# Mutating a minibinder against the antitoxin GhoS

The target is GhoS from Burkholderiaceae, the endoribonuclease antitoxin of a type V toxin-antitoxin system.

Target sequence: MAQFLTRVELHNATAADYEKLHTAMQQQKFSRTIPDDSGVRYHLPTAEYYSHGEIAANDVLELAKAAVRSIGKTASIITCNWTQAQWNGLPRA

Starting binder, 64 residues: SEFLEELIRNSSVREIEETVEEMLAAGEVTIDEVEEAFYKVYPEDDEDPATYRYLKLMIERLKQ

This is the structural model for those sequences.
């Protein structure tokens, strides 16, 4: 089961556009929270999203691209398949 | 069908997409049969949300 972090930077966007992005990403099954090893979830920084599945990173990227298109914007997007993630200062969900 | 269920369980999303599109074009399956097999493999409570979403979008596109 692969785990992914996706970061989206919208082009020519307002704060309202980012609120639309969050909803659109949720529809593509991305989460704004990341689970630790015990299943406790933490809020990711703005426009960073967690997902998982038996899927290639390129196909996860296609889901993020679909979310961005659905709100009528373009974006810079990176999706990383990771084996270990560590964090500090994230509030619990 | 059992073939469609096994395909969905055992293949990448790209392989599933390609095979399903070929079978639909050949008249070997209907989109309703594909959708039925999909929900048998991924009931609404699924543990693989990225794969689920990719395949659900594929099905929605193919129903149009």
């Amino acid at each position: 089961m692969a785990q992914f972090l996706t970061r989206v930077e919208l082009h020519n966007a307002t704060a309202a556009d980012y609120e639309k992005l969050h909803t659109a990403m949720q529809q593509q099954k991305f989460s704004r929270t990341i689970p630790d090893d015990s299943g406790v979830r933490y809020h990711l920084p703005t426009a960073e999203y967690y997902s998982h599945g038996e899927i290639a990173a390129n196909d996860v990227l296609e889901l993020a691209k679909a979310a961005v298109r659905s709100i009528g914007k373009t974006a810079s997007i990176i999706t990383c398949n990771w084996t270990q993630a560590q964090w500090n200062g994230l509030p619990r969900a | 069908s059992e073939f469609l269920e096994e395909l969905i369980r055992n293949s990448s999303v790209r392989e599933i997409e390609e095979t399903v599109e070929e079978m639909l074009a050949a008249g070997e399956v209907t989109i309703d049969e594909v959708e039925e097999a999909f929900y048998k493999v991924y009931p609404e409570d699924d543990e693989d949300p990225a794969t689920y979403r990719y395949l659900k979008l594929m099905i929605e596109r193919l129903k149009q």

The target site centers on a strand running from Y50 to G53 and the loop residues E54 and I55 that follow it. Around these lie helical Q27, Q28, D59, V60 and L63, the K29 to S31 loop, and R41 on another strand. The binder approaches with helix 2 (V13, R14), a loop (D48, P49) and helix 4 (A50, T51, R53, Y54).

All structures and binding effects here are computed, not measured, and may be mistaken. Each mutant is compared with the parent, meaning the best design up to that point.

## P49K

Binder P49, in the loop just before helix 4, rests against target K29 and H52. With lysine there, predicted affinity rises, and the mutant becomes the parent.

K49 lies along target H52 and G53 and forms a salt bridge with E54. Binder D48 also gains a salt bridge to target R41, and binder V13 a backbone hydrogen bond to E54, while some packing on D59 is lost. Removing proline's rigid ring may let the loop settle differently, so the new charge need not be the whole explanation.

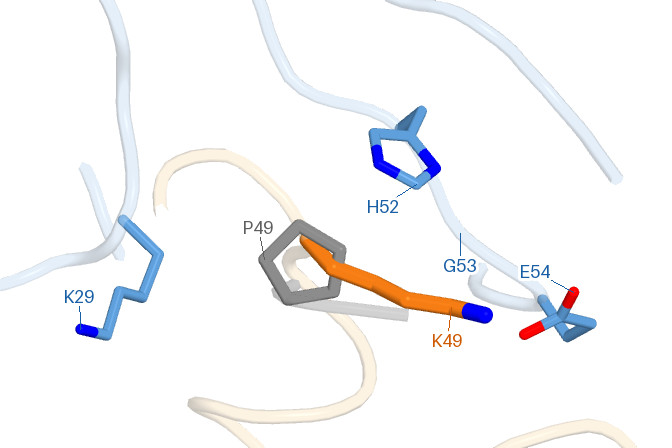
P49K beside target K29, H52, G53 and E54, with the old side chain gray, the new one orange and target residues blue. These views use one predicted model apiece and draw its polar contacts as dashes; the text counts only contacts that most of the models share.

## A50F + T51N

Binder A50 makes a backbone hydrogen bond with target H52 and touches I55, while T51 hydrogen-bonds to target E54. The double mutant underperforms badly in silico.

No reliable bound arrangement emerges. A phenyl ring may not fit where a methyl sits so near the target backbone, but either mutation could be responsible.

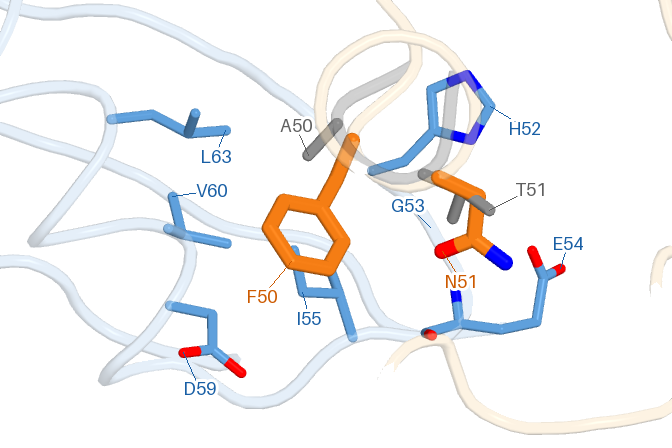
A50F + T51N overlaid on the parent's pose, with target H52 to I55, D59, V60 and L63.

## R53E

Binder R53 hydrogen-bonds to target Q28 and the backbone of Q27, and lies against Q28, K29 and L63. Glutamate is predicted to impair binding severely.

The model cannot place this mutant with confidence. Glutamate is shorter and cannot donate arginine's hydrogen bonds, which probably leaves the Q27 carbonyl without a partner.

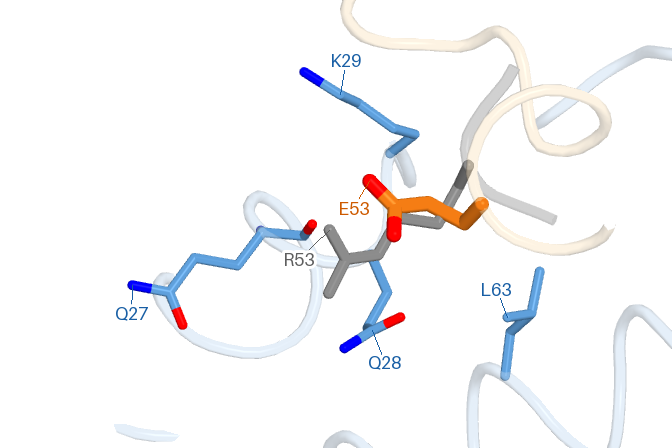
R53E with target Q27, Q28, K29 and L63.

## R14H

On helix 2, binder R14 forms a salt bridge with target D59. Predicted affinity falls sharply with histidine.

The docking becomes uncertain. Histidine is shorter and mostly neutral, so it is likely a poor partner for the aspartate.

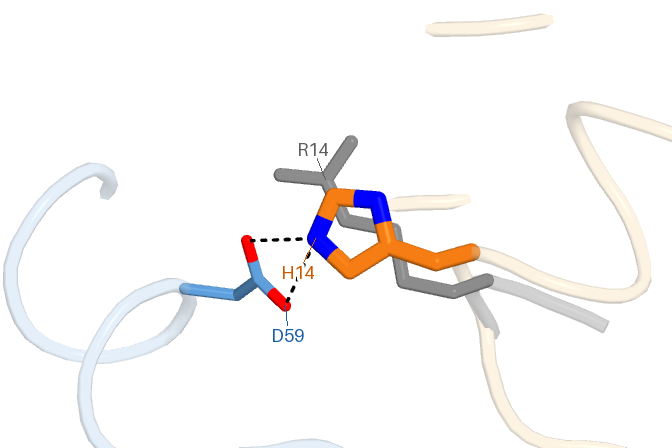
R14H with target D59.

## D48E + R53Y

Binder D48 pairs with target R41, touches Y50 and hydrogen-bonds to H52, while R53 holds the Q27 to K29 patch. This mutant is far inferior by the score.

It has no dependable pose. The longer acid could upset the loop's geometry, and tyrosine lacks arginine's flexible reach, but their effects cannot be separated.

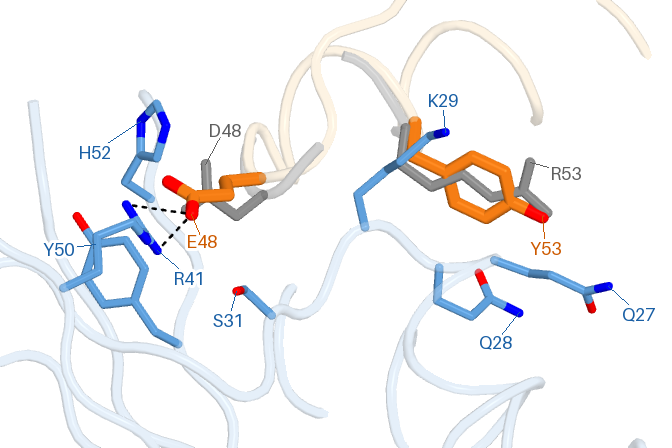
D48E + R53Y with target Q27, Q28, K29, S31, R41, Y50 and H52.

## Y42F

Binder Y42, a loop residue, only grazes target E54. The phenylalanine mutant outperforms the parent in silico and replaces it.

F42 makes no lasting contact with the target, so the interface does not explain the gain. Losing the hydroxyl might affect the binder's own packing.

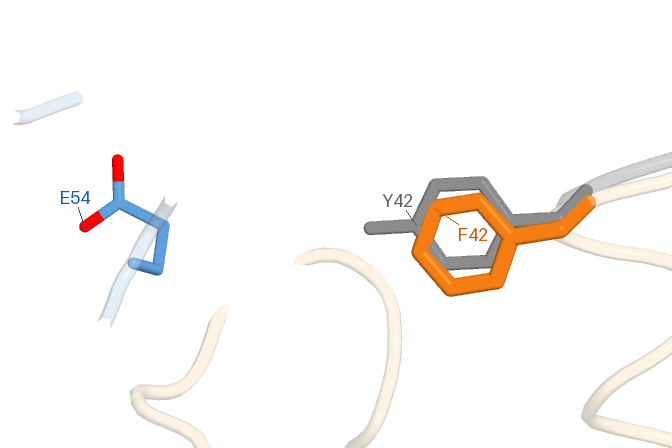
Y42F with target E54.

## K49M + T51S

In the current parent, binder K49 simply leans on target H52, and T51 hydrogen-bonds to the backbone of E54. The pair is predicted to bind more tightly and is carried forward.

M49 keeps the H52 contact, while S51 sits against target G53 without the former hydrogen bond. Methionine may suit the histidine ring, and serine a close approach to glycine, though neither can be credited alone.

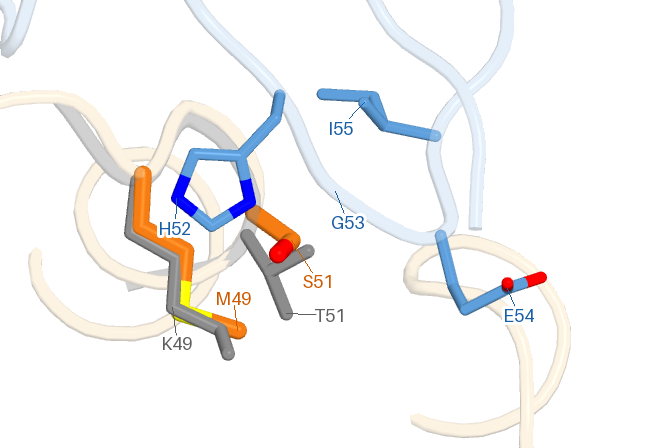
K49M + T51S with target H52, G53, E54 and I55.

## E47N + S51L

Binder E47 brushes target K29, F30 and S31, and binder S51 sits against G53. Together these mutations cause a steep fall in predicted affinity.

No convincing complex is modelled. Crowding by leucine against the target backbone seems the likelier cause, since E47 makes so little contact.

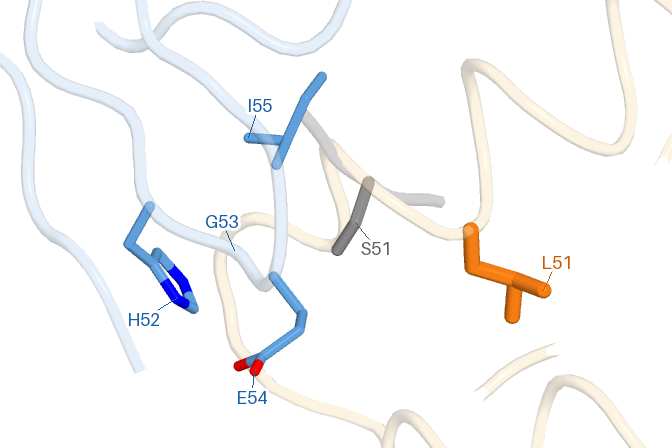
S51L with target H52, G53, E54 and I55.

## E47D + M49A

Binder E47 lies at the fringe of the target's K29 loop, and M49 covers H52. This mutant is predicted to bind more weakly.

D47 stays peripheral, A49 scarcely reaches target K29 and H52, and binder D46 loses its backbone hydrogen bond to K29. Reduced packing on the histidine is a plausible reason.

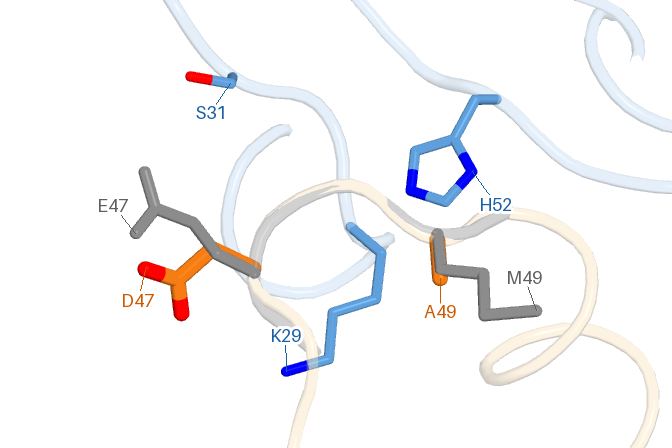
E47D + M49A with target K29, S31 and H52.

## A50L + R53L

Binder A50 sits against target H52 and I55, and R53 spans Q27 to K29 and L63. The double leucine mutant is predicted to bind much more weakly.

Its placement is unresolved. Leucine adds bulk at 50 and removes the side-chain hydrogen bonds at 53, and either could be costly.

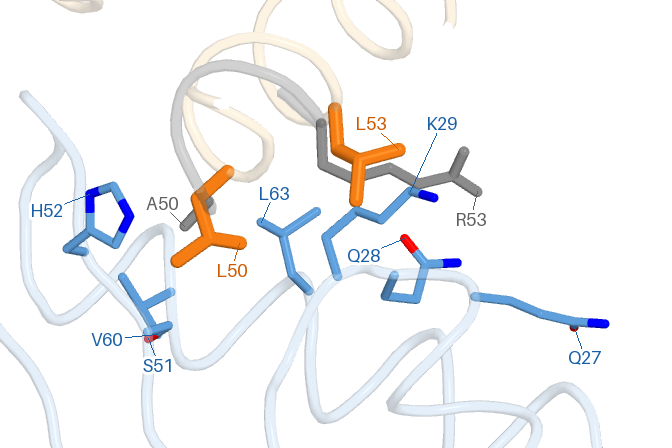
A50L + R53L with target Q27, Q28, K29, S51, H52, V60 and L63.

## V13G + R53H

Binder V13 touches target I55 and makes a backbone hydrogen bond with E54, while R53 bonds to Q27 and Q28. By the score, the mutant is markedly inferior.

H53 keeps those hydrogen bonds and most of the packing, but G13 loses both valine contacts and only skims target D59. New links from the binder loop to target H52 and R41 do not compensate. This points toward glycine, which also tends to destabilize helices, although histidine may contribute.

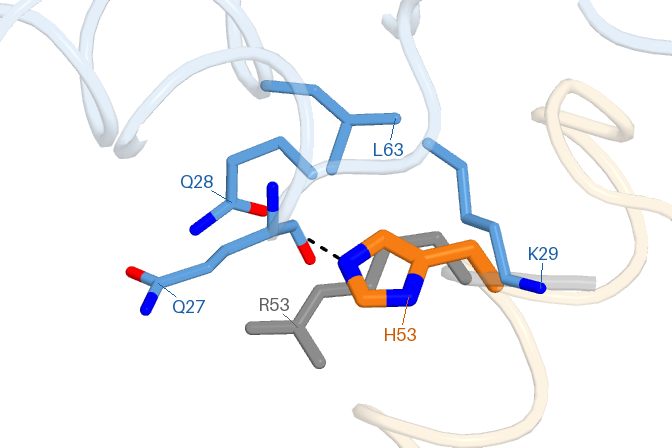
R53H with target Q27, Q28, K29 and L63.

## D48N + Y52W

Binder D48 bridges to target R41 and bonds to H52, and binder Y52 lies against K29. The mutant underperforms in silico.

N48 retains the H52 hydrogen bonds but loses the salt bridge, and W52 still meets K29. The backbone bond from binder D46 to K29 also disappears. The missing charge is a reasonable suspect, though tryptophan is not cleared.

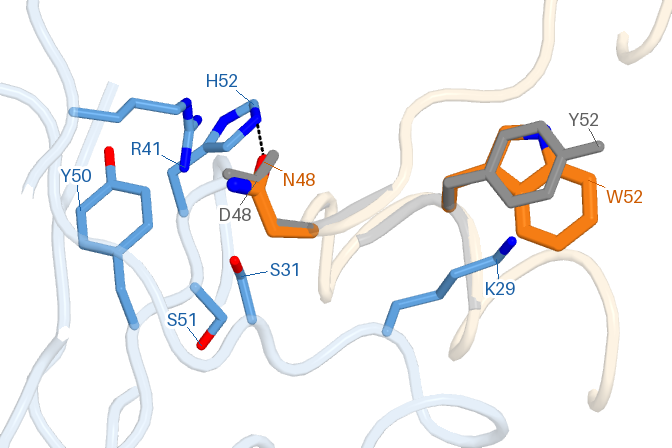
D48N + Y52W with target K29, S31, R41, Y50, S51 and H52.

## D46Q + E47D

Binder D46 hydrogen-bonds through its backbone to target K29, and E47 lightly touches the same loop. The combination is predicted to improve binding, making it the new parent.

Q46 preserves the backbone bond, D47 remains marginal, and binder S51 now also reaches target I55. A small adjustment of the loop may seat helix 4 better. E47D has now appeared in both a weaker and a stronger predicted binder, so its own effect is unclear.

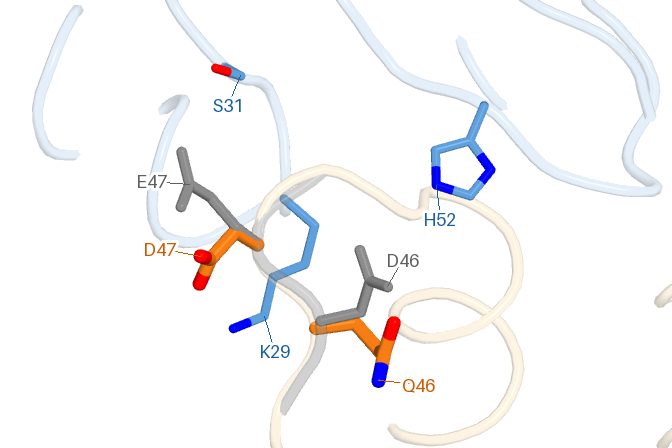
D46Q + E47D with target K29, S31 and H52.

## V13I + R53K

Binder V13 meets target E54 and I55, and R53 bonds to Q27 and Q28. Predicted affinity drops a long way.

The model finds no trustworthy pose. Lysine keeps the charge but lacks arginine's broad, planar array of hydrogen-bond donors, while isoleucine might crowd I55.

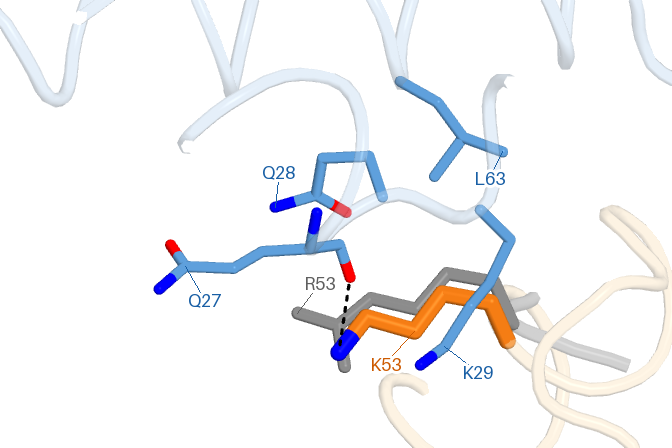
R53K with target Q27, Q28, K29 and L63.

## S51N

Binder S51 nestles against target G53 and I55. Asparagine is predicted to impair binding heavily.

N51 still touches G53 but no longer I55. Its amide may be too large for this close approach, which would also help explain the earlier mutants carrying asparagine or leucine here.

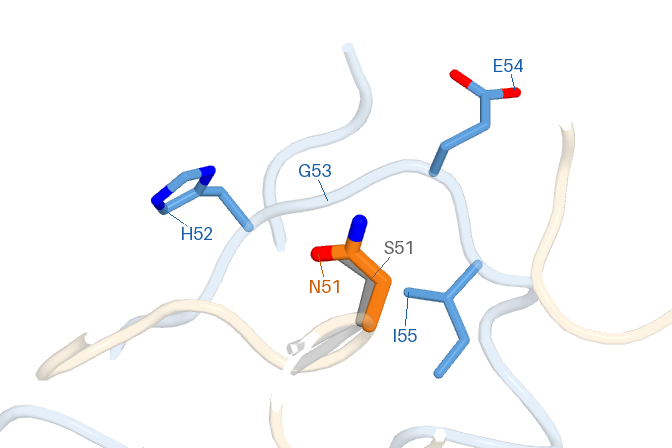
S51N with target H52, G53, E54 and I55.

## A50G + Y54K

Binder A50 and Y54 both contact target I55, and Y54 also rests on D59. This mutant falls far below the parent in silico.

No firm binding mode appears. Both mutations remove nonpolar surface next to I55, and any attraction between lysine and D59 apparently fails to make up for it.

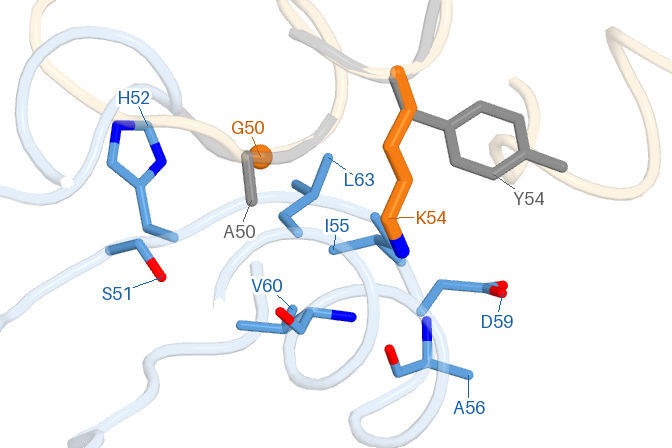
A50G + Y54K overlaid on the parent's pose, with target S51, H52, I55, A56, D59, V60 and L63.

## R14I + R53K

Binder R14 pairs with target D59, and R53 engages Q27 and Q28. Replacing both arginines gives much weaker predicted binding.

The complex is too uncertain to read contacts from. Isoleucine cannot form the salt bridge, and since R14H alone is so costly, this mutant says little about lysine at 53.

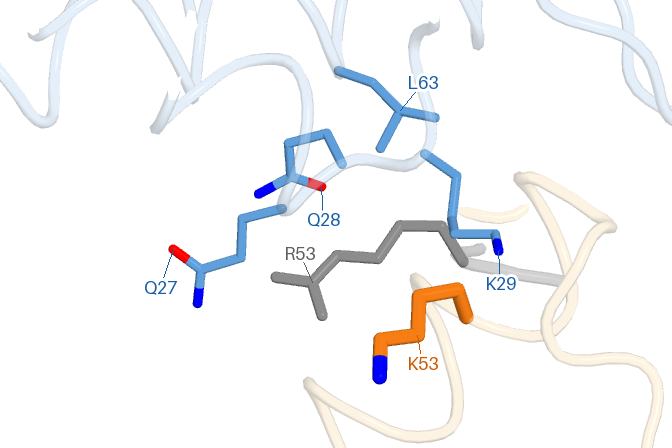
R53K with target Q27, Q28, K29 and L63.

## A50W

Binder A50 points its methyl toward target I55 while its backbone bonds to H52. Tryptophan is far inferior by the score.

The binder has no well-defined position on the target. An indole probably cannot fit without pushing the two backbones apart.

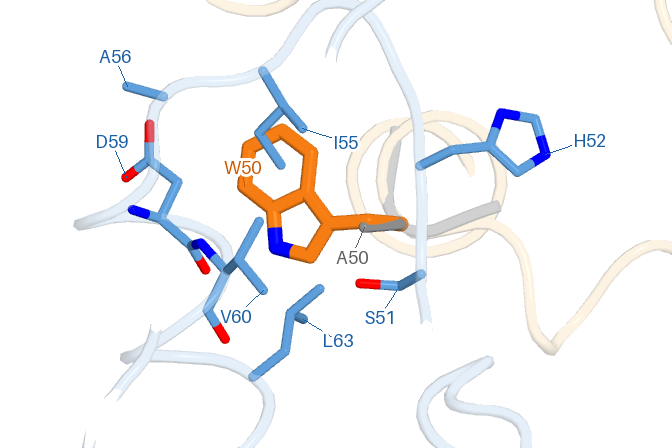
A50W overlaid on the parent's pose, with target S51, H52, I55, A56, D59, V60 and L63.

## A50T

Threonine replaces the same binder alanine, next to target H52 and I55. Predicted affinity falls substantially.

T50 keeps the H52 backbone bond but touches target L63 instead of I55. Even a small branched side chain seems to disturb the fit, and threonine is also less favorable in a helix.

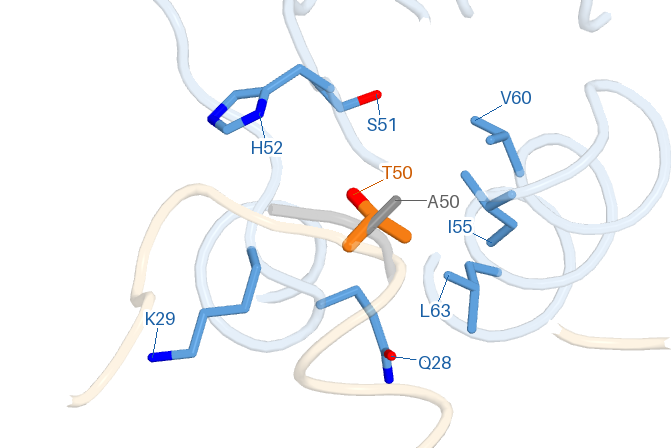
A50T with target Q28, K29, S51, H52, I55, V60 and L63.

## The resulting design

The best design is the parent produced by D46Q + E47D. Relative to the start it carries Y42F + D46Q + E47D + P49M + T51S. It far outperforms the starting binder in silico, and its interface is modelled with confidence.

Final sequence: SEFLEELIRNSSVREIEETVEEMLAAGEVTIDEVEEAFYKVFPEDQDDMASYRYLKLMIERLKQ

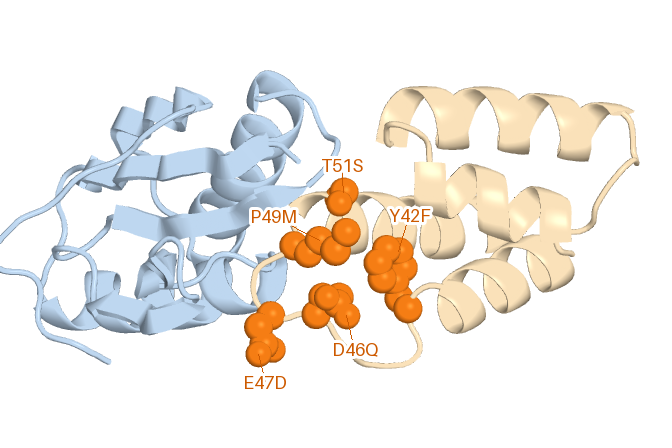
The final complex, with the target pale blue, the binder pale orange and side chains that differ from the start as orange spheres.

## What this target wants from a binder

The predictions favor a close fit between the start of helix 4 and the target's H52 to I55 segment. That means alanine at binder position 50, with its backbone bonded to H52, and a small residue such as serine at 51. Binder V13 and Y54 add nonpolar contact with I55, and M49 covers H52.

Around this center, the models favor binder R14 for the salt bridge to target D59, R53 for hydrogen bonds to Q27 and Q28, and D48 for R41 and H52. Target K29 is met by the binder's D45 carboxylate, Q46 backbone and Y52 ring.

The clearest things to avoid, each predicted to be costly alone, are tryptophan or threonine at 50, asparagine at 51, histidine at 14 and glutamate at 53. The case for keeping V13, D48 and Y54 rests on paired mutations and is less certain. The predicted gains come from binder positions 42, 46, 47, 49 and 51, mostly in the loop before helix 4, with the main anchoring side chains left in place.